# Tuning a nanobody against a bacterial MmcQ-like protein

Our target was a bacterial MmcQ-like protein: MTKRQLINYCLEHYDCILDYPFDEVTAVMKLTANQKMFALIAERNESVYINLKCNPDEALILRDQFGCITEGYHMNKKHWNTVIQDGDVPFELVQTMMDNSYDLVKPKMKK

Here is the starting nanobody, numbered sequentially along its chain: EVQLVESGGGLVQAGGSLRLSCVASGITLSGGGLAWYRQPPGNERDWVATIEDGDTDYADSVKGRFTVSRDNAKNTLYLQMNSLEPEDTATYYCWDFDRTIWGQGTLVTVSS

Folding the sequences together gives this model.
């Protein structure tokens, strides 16, 4: 998927806003509720990538299984993964990773 | 109302040390991810170090020389820079992942 397609997907499926806090081209998706980043979408080496928060144990498993999933680029490497959109990763996996990142970042509700 | 203010930059000779501070106001630093970035003259902003929940991580170019830490009681992020090299010359910025905001930067100049 392209950078624009990923941004649009996030805006359609999550209660979030788009921001550019680093530069004019690095997109950051932030939850409306708490203004926290759950996705960073940019380009590197002519490829689109998305940084997503992940459970540290699951992050290690995903990196081992998929060559397009690496340690968080310029992020905390324990808690963030980078998913390169120029690989064999199924979009359904990317959707699951986005859902998980959003859930990890959203405010915790007290029952 | 949320503010990050860096300090501690200056001119230092190669091999020297500096300690940078980033003081936060309007937020509590507990639990949030914080980072240092630097922008060398005429170049892009580069990642230096991150701290989140006590876990630290460093760019390869600074491992073993720089240490990131935090003091929650003072609401302050630190970067201890040892064995400084001319290539470390840059404006250093702190970054708050929770608020997606930068500090104003503090200039470090390392002379040969």

Every structure and verdict here reflects how a prediction model saw the interface, and none was measured at the bench.

## E52N/D98W

Let's begin with a pair of substitutions. In the binder's CDR2, Glu52 formed a salt bridge with target Lys53 and rested against Asn76 and His79; in CDR3, Asp98 touched target Lys36.

The candidate underperformed in silico, so the starting design remained the template, our best so far. It could not be placed reliably on the target, and the effects of the two changes could not be separated.

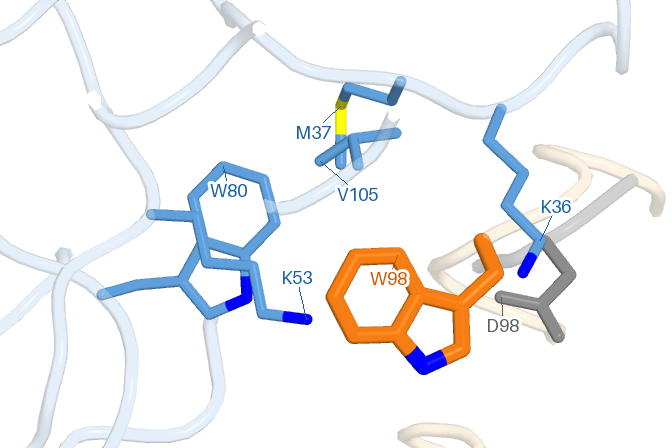
D98W near target Lys36 and Met37, with the old side chain gray, the new one orange and target residues blue. Throughout, dashed lines are the polar contacts of just the one model drawn; the text goes by what most predictions agree on, which may be fewer bonds.

## D55G

Asp55, in CDR2, lay against target Lys78 and formed a salt bridge with it. With glycine there, predicted affinity fell. No dependable pose emerged, but losing the charge pair was a plausible cause.

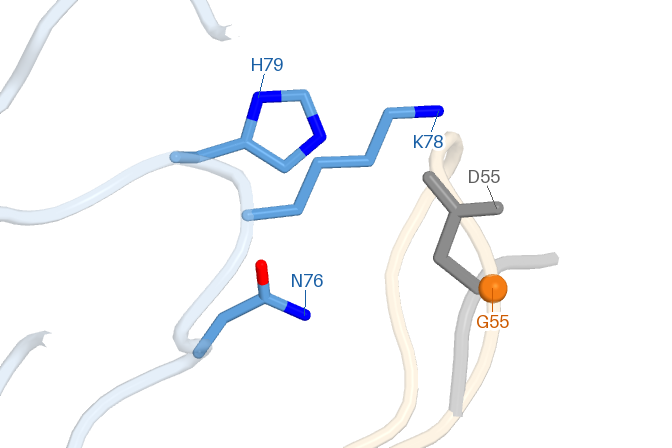
D55G laid onto the template's pose, beside target Asn76, Lys78 and His79.

## D98V

This substitution put valine in place of Asp98, the neighbor of target Lys36. The candidate was inferior by the score. Its placement was uncertain, though an acid may simply have suited the nearby lysine better than a hydrocarbon did.

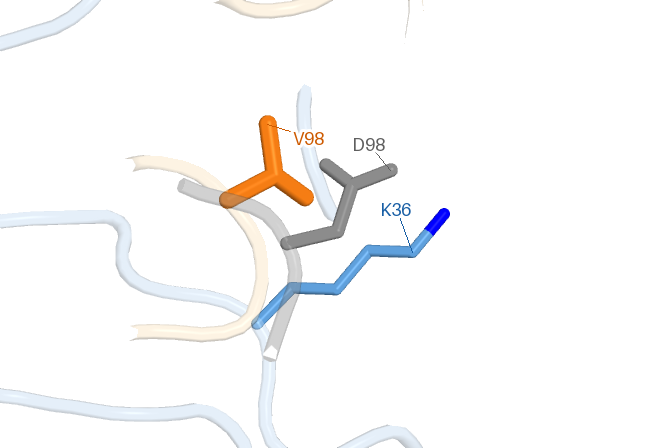
D98V beside target Lys36.

## F97P

Now consider proline at Phe97, whose CDR3 ring sat against target Met37 and Met75. The calculation disfavored it. The binding geometry was unresolved; presumably proline removed useful aromatic surface, and it may also have bent the loop.

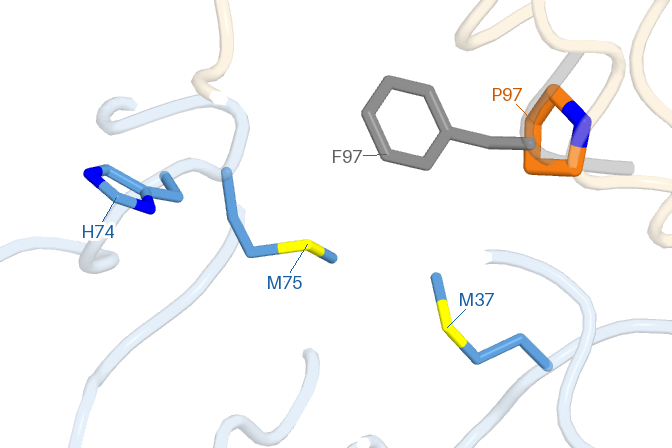
F97P with target Met37, His74 and Met75.

## T50N/D55W

Two CDR2 residues changed together: Thr50, which touched target Asn76, and Asp55, the partner of target Lys78. Predicted affinity fell, and no clear pose appeared. The salt bridge was again a suspect, but either substitution could have contributed.

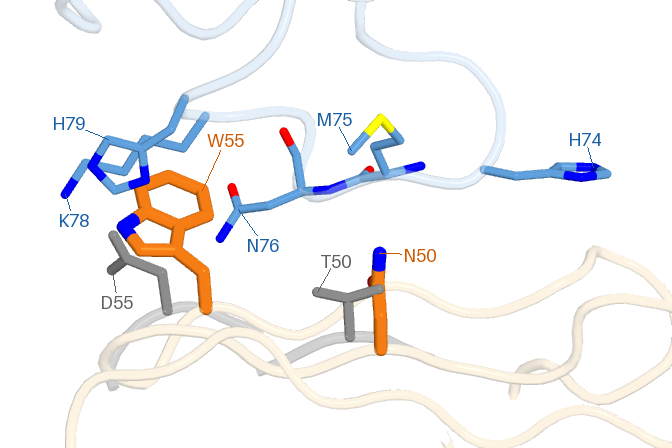
T50N/D55W with target Met75, Asn76 and Lys78.

## T100Y

In CDR3, Thr100 leaned on target Pro21 and Lys30 and hydrogen-bonded to that lysine. Tyrosine in its place underperformed the template in silico. Without a trustworthy structure, we could only guess that the ring was too bulky.

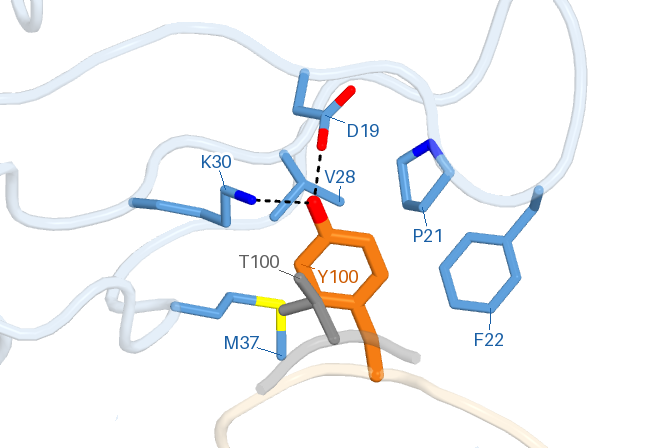
T100Y among target Pro21, Val28, Lys30 and Met37.

## D57Y

What about tyrosine at Asp57, the CDR2 residue resting on target Lys77? This candidate was inferior by the score. Its contacts were uncertain, but removing negative charge beside a lysine-rich loop may have been costly.

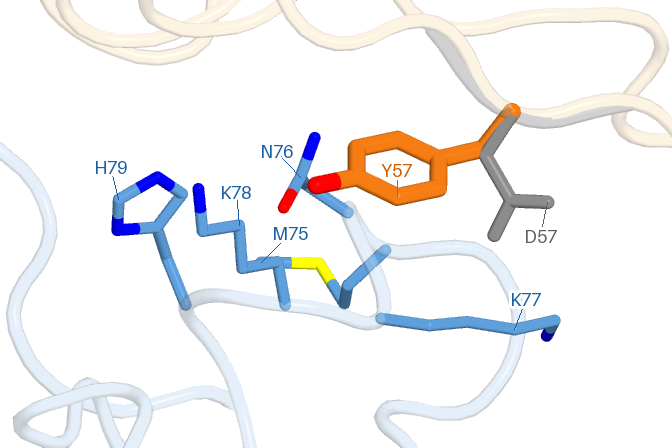
D57Y laid onto the template's pose, near target Asn76, Lys77 and Lys78.

## E52D

Here Glu52, which paired with target Lys53 and touched Asn76 and His79, was shortened by one carbon. Predicted affinity was about unchanged, and the template stayed. Keeping the charge may have sufficed, although the pose was too doubtful to show whether the salt bridge survived.

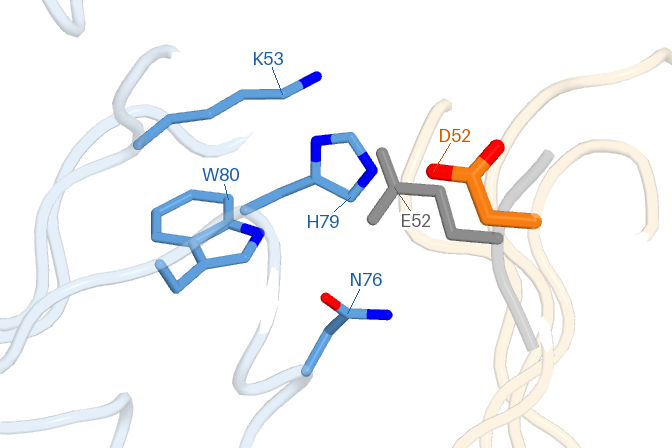
E52D with target Lys53, Asn76, His79 and Trp80.

## T100I

Isoleucine kept the branched shape of Thr100, which sat by target Pro21, but dropped the hydroxyl available to target Lys30. The calculation disfavored the candidate. It had no well-defined pose, so contacts could not explain why.

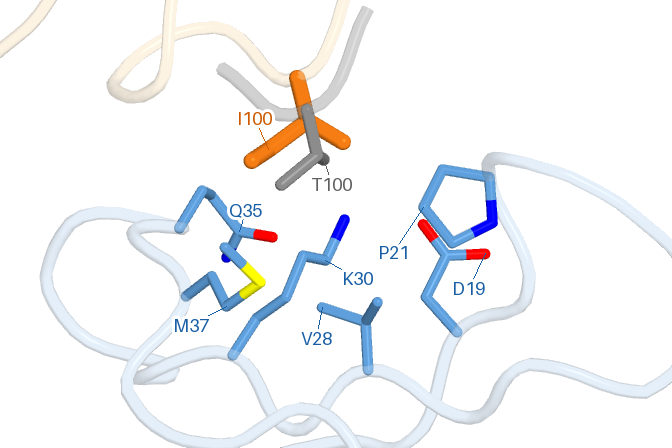
T100I near target Pro21, Val28, Lys30 and Met37.

## T100N

Asparagine offered a polar amide where Thr100 met target Pro21 and Lys30. Predicted affinity fell. The arrangement was again unclear, but the ability to hydrogen-bond was apparently not enough here.

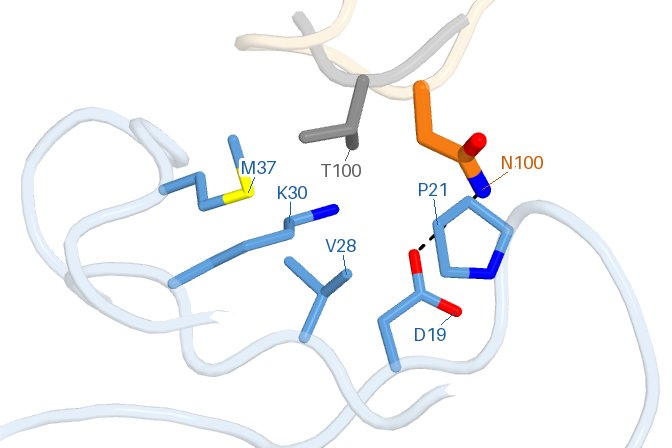
T100N near target Asp19, Pro21 and Lys30.

## D55P

Back in CDR2, proline replaced Asp55, the acid paired with target Lys78. This candidate underperformed in silico and could not be positioned with confidence. Like glycine and tryptophan, proline lacked the charge, and it may have strained the turn as well.

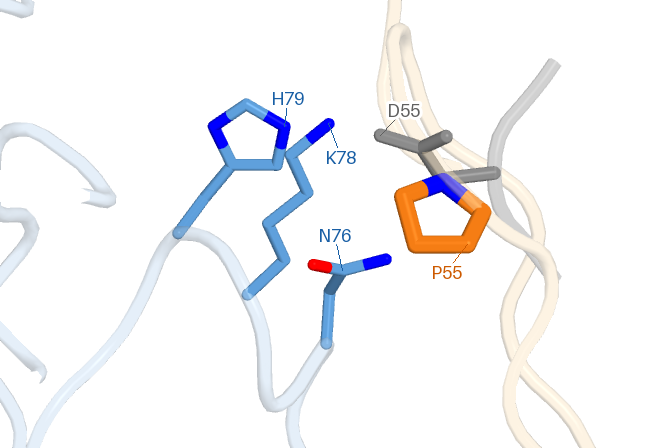
D55P laid onto the template's pose, with target Asn76, Lys78 and His79.

## G33M/T50L

Gly33, in CDR1, had no consistent contact with the target, while Thr50 touched target Asn76. With methionine and leucine at these positions, predicted affinity rose sharply, and the candidate became the template.

Look at what the side chains reached. Met33 settled against target Met75, Asn76 and Trp80, and Leu50 against Met75 and Asn76. Binder Glu52 and Asp55 both gained hydrogen bonds to target Asn76, although Glu52 lost touch with target His79 and Asp57 with target Lys77. The likely gain was burial of the nonpolar patch around Met75, but neither substitution was tested alone, so the credit belonged to the pair.

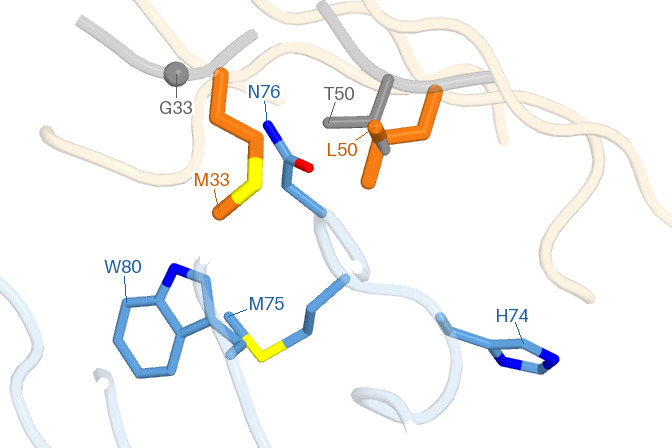
G33M/T50L with target His74, Met75, Asn76 and Trp80.

## F97L

On that template, leucine replaced Phe97, which still lay against target Met37 and Met75. The result was inferior by the score.

Leu97 only grazed Met37. Neighboring CDR3 residues picked up backbone hydrogen bonds, but framework Trp102 lost its hold on target Pro21 and Phe22. Leucine was probably too small to fill the space the ring had occupied.

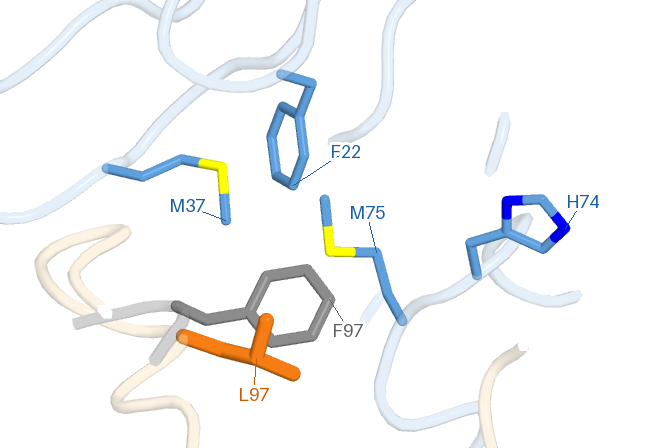
F97L with target Phe22, Met37 and Met75.

## F97W

Now take the same Phe97, against the same target methionines, and make it tryptophan. This candidate outperformed the template in silico and replaced it.

Trp97 contacted target Phe22, Met37 and Leu40. Binder Trp102 shifted its hydrogen bond from the backbone of target Pro21 to that of Phe22, and Asp57 returned to target Lys77. Taken with proline and leucine, this suggested a hydrophobic hollow suited to a broad aromatic ring.

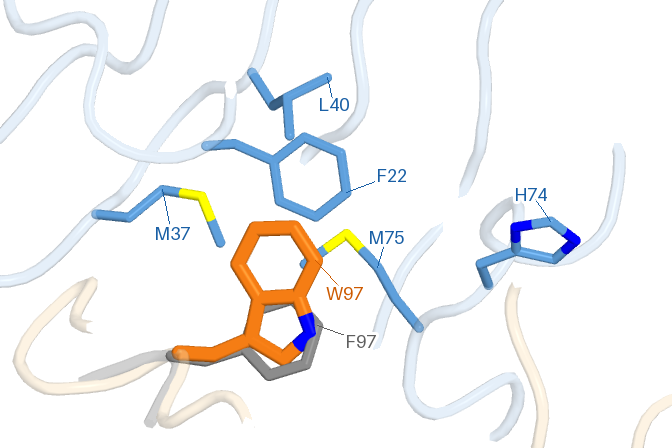
F97W among target Phe22, Met37, Leu40 and Met75.

## W95F

Nearby in CDR3, Trp95 covered target Pro21 and Phe22. When it became phenylalanine, predicted affinity fell steeply.

Phe95 kept only Phe22, and framework Tyr37 lost its contact with that same target residue. In CDR2, packing against target Asn76 and Lys77 also loosened, and new hydrogen bonds from binder Asp98 and Arg99 did not compensate. The larger ring seemed to help seat the whole nanobody.

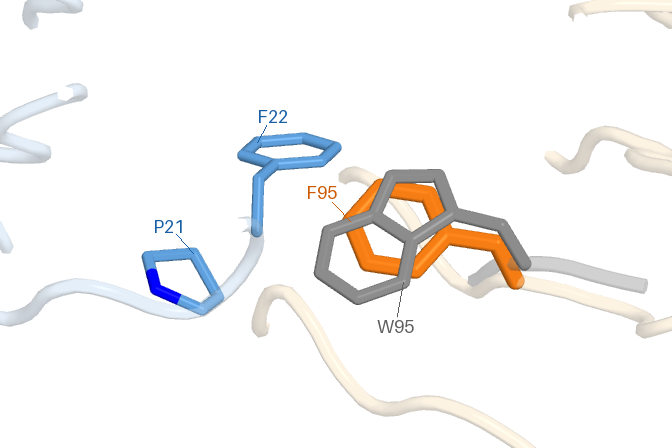
W95F beside target Pro21 and Phe22.

## T100L

We return to Thr100, still touching target Pro21 and hydrogen-bonded to Lys30, this time with leucine. The calculation favored this candidate, making it the template.

Leu100 gave up the hydrogen bond, kept both neighbors, and reached target Val28 and Met37. Added nonpolar packing probably outweighed the lost bond. Why had isoleucine fared differently? Leucine branches farther from the backbone and may have fitted better, but isoleucine was tried on an earlier template, so the comparison was imperfect.

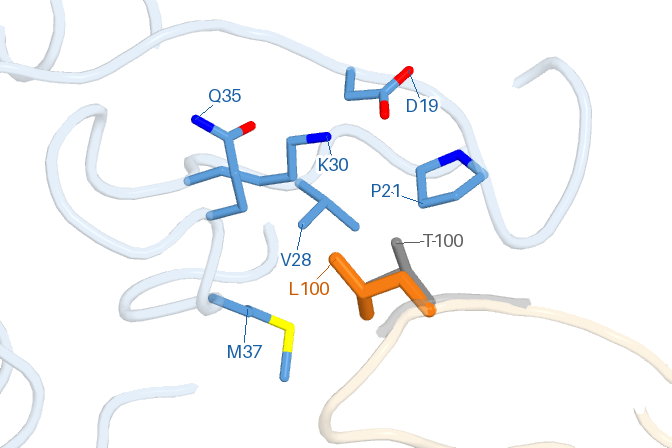
T100L among target Pro21, Val28, Lys30 and Met37.

## G54E

Glutamate replaced Gly54, a CDR2 residue with no lasting target contact. The candidate was level by the score and was not carried forward. Glu54 found no partner either, which probably explained the indifference, though binder Leu100 slipped off target Val28.

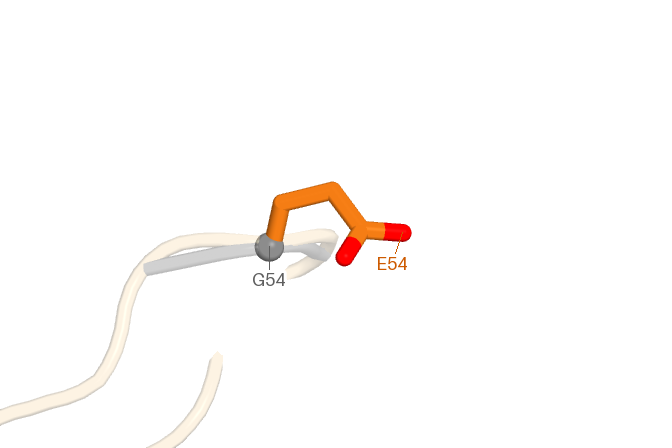
G54E, with no target residue close enough to draw.

## D55Q

By now Asp55 hydrogen-bonded to target Asn76 as well as pairing with Lys78. Glutamine at this position underperformed in silico.

Gln55 retained the hydrogen bond but lost both the salt bridge and the packing against Lys78. That strengthened the inference that this position needed its negative charge.

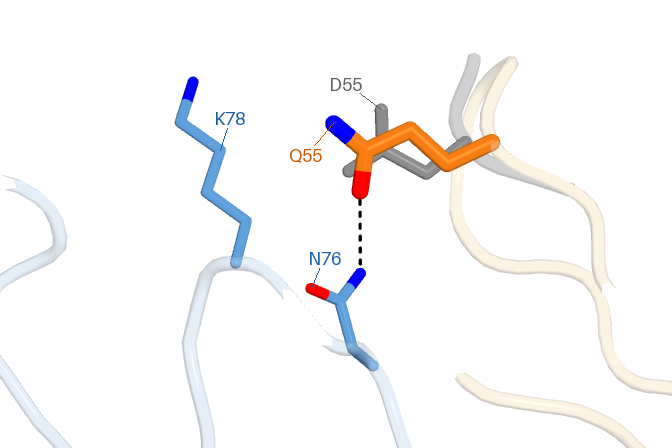
D55Q with target Asn76 and Lys78.

## G32D

In CDR1, aspartate replaced Gly32, which did not regularly touch the target. Predicted affinity held about steady, and the template was kept. Asp32 made no stable contact, and a new salt bridge between binder Asp98 and target Lys36 brought no evident advantage.

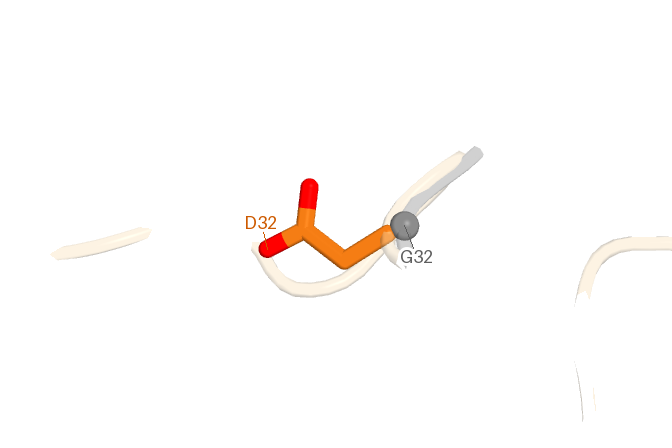
G32D, with no target residue near enough to show.

## G33M/T50L/F97W/T100L

The best design overall carried these four substitutions and far outperformed the starting nanobody in silico, with a confidently predicted interface.

Here is its sequence: EVQLVESGGGLVQAGGSLRLSCVASGITLSGGMLAWYRQPPGNERDWVALIEDGDTDYADSVKGRFTVSRDNAKNTLYLQMNSLEPEDTATYYCWDWDRLIWGQGTLVTVSS

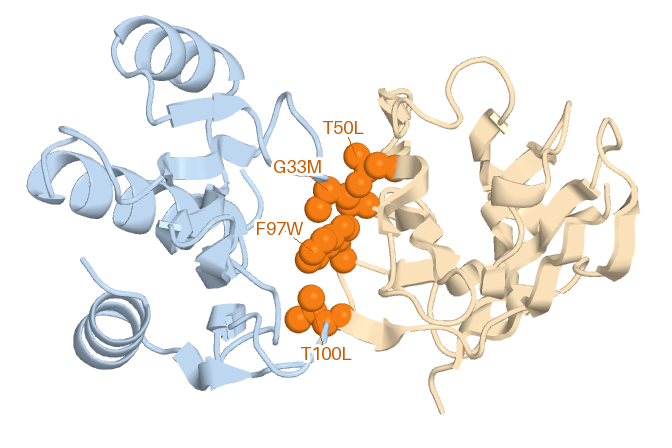
The whole final complex, with the target pale blue, the binder pale orange and the G33M/T50L/F97W/T100L side chains as orange spheres.

So what did this target want from a binder? The predictions favored large nonpolar side chains in CDR3: Trp95 over target Pro21 and Phe22, Trp97 against Phe22, Met37, Leu40 and Met75, and Leu100 against Pro21, Val28, Lys30 and Met37. They also favored binder Met33 and Leu50, as a pair, around target Met75 and Asn76. The framework contributed too, with Tyr37 and Trp102 on target Phe22 and Trp47 on target His74, although those positions were never varied.

Along the target's polar loop, the predictions favored keeping the CDR2 acids: Asp55 paired with target Lys78, and Asp57 with target Lys77. Glu52 hydrogen-bonded to target Asn76, and aspartate there had been tolerated in the starting design.

The calculations argued against shrinking the rings at binder positions 95 and 97, removing the charge at 55 or 57, and putting valine at 98. Tyrosine, isoleucine and asparagine were disfavored at 100, at least on the starting template. Extra acids at 32 and 54 brought no predicted benefit, suggesting that negative charge helped only where the target offered it a partner.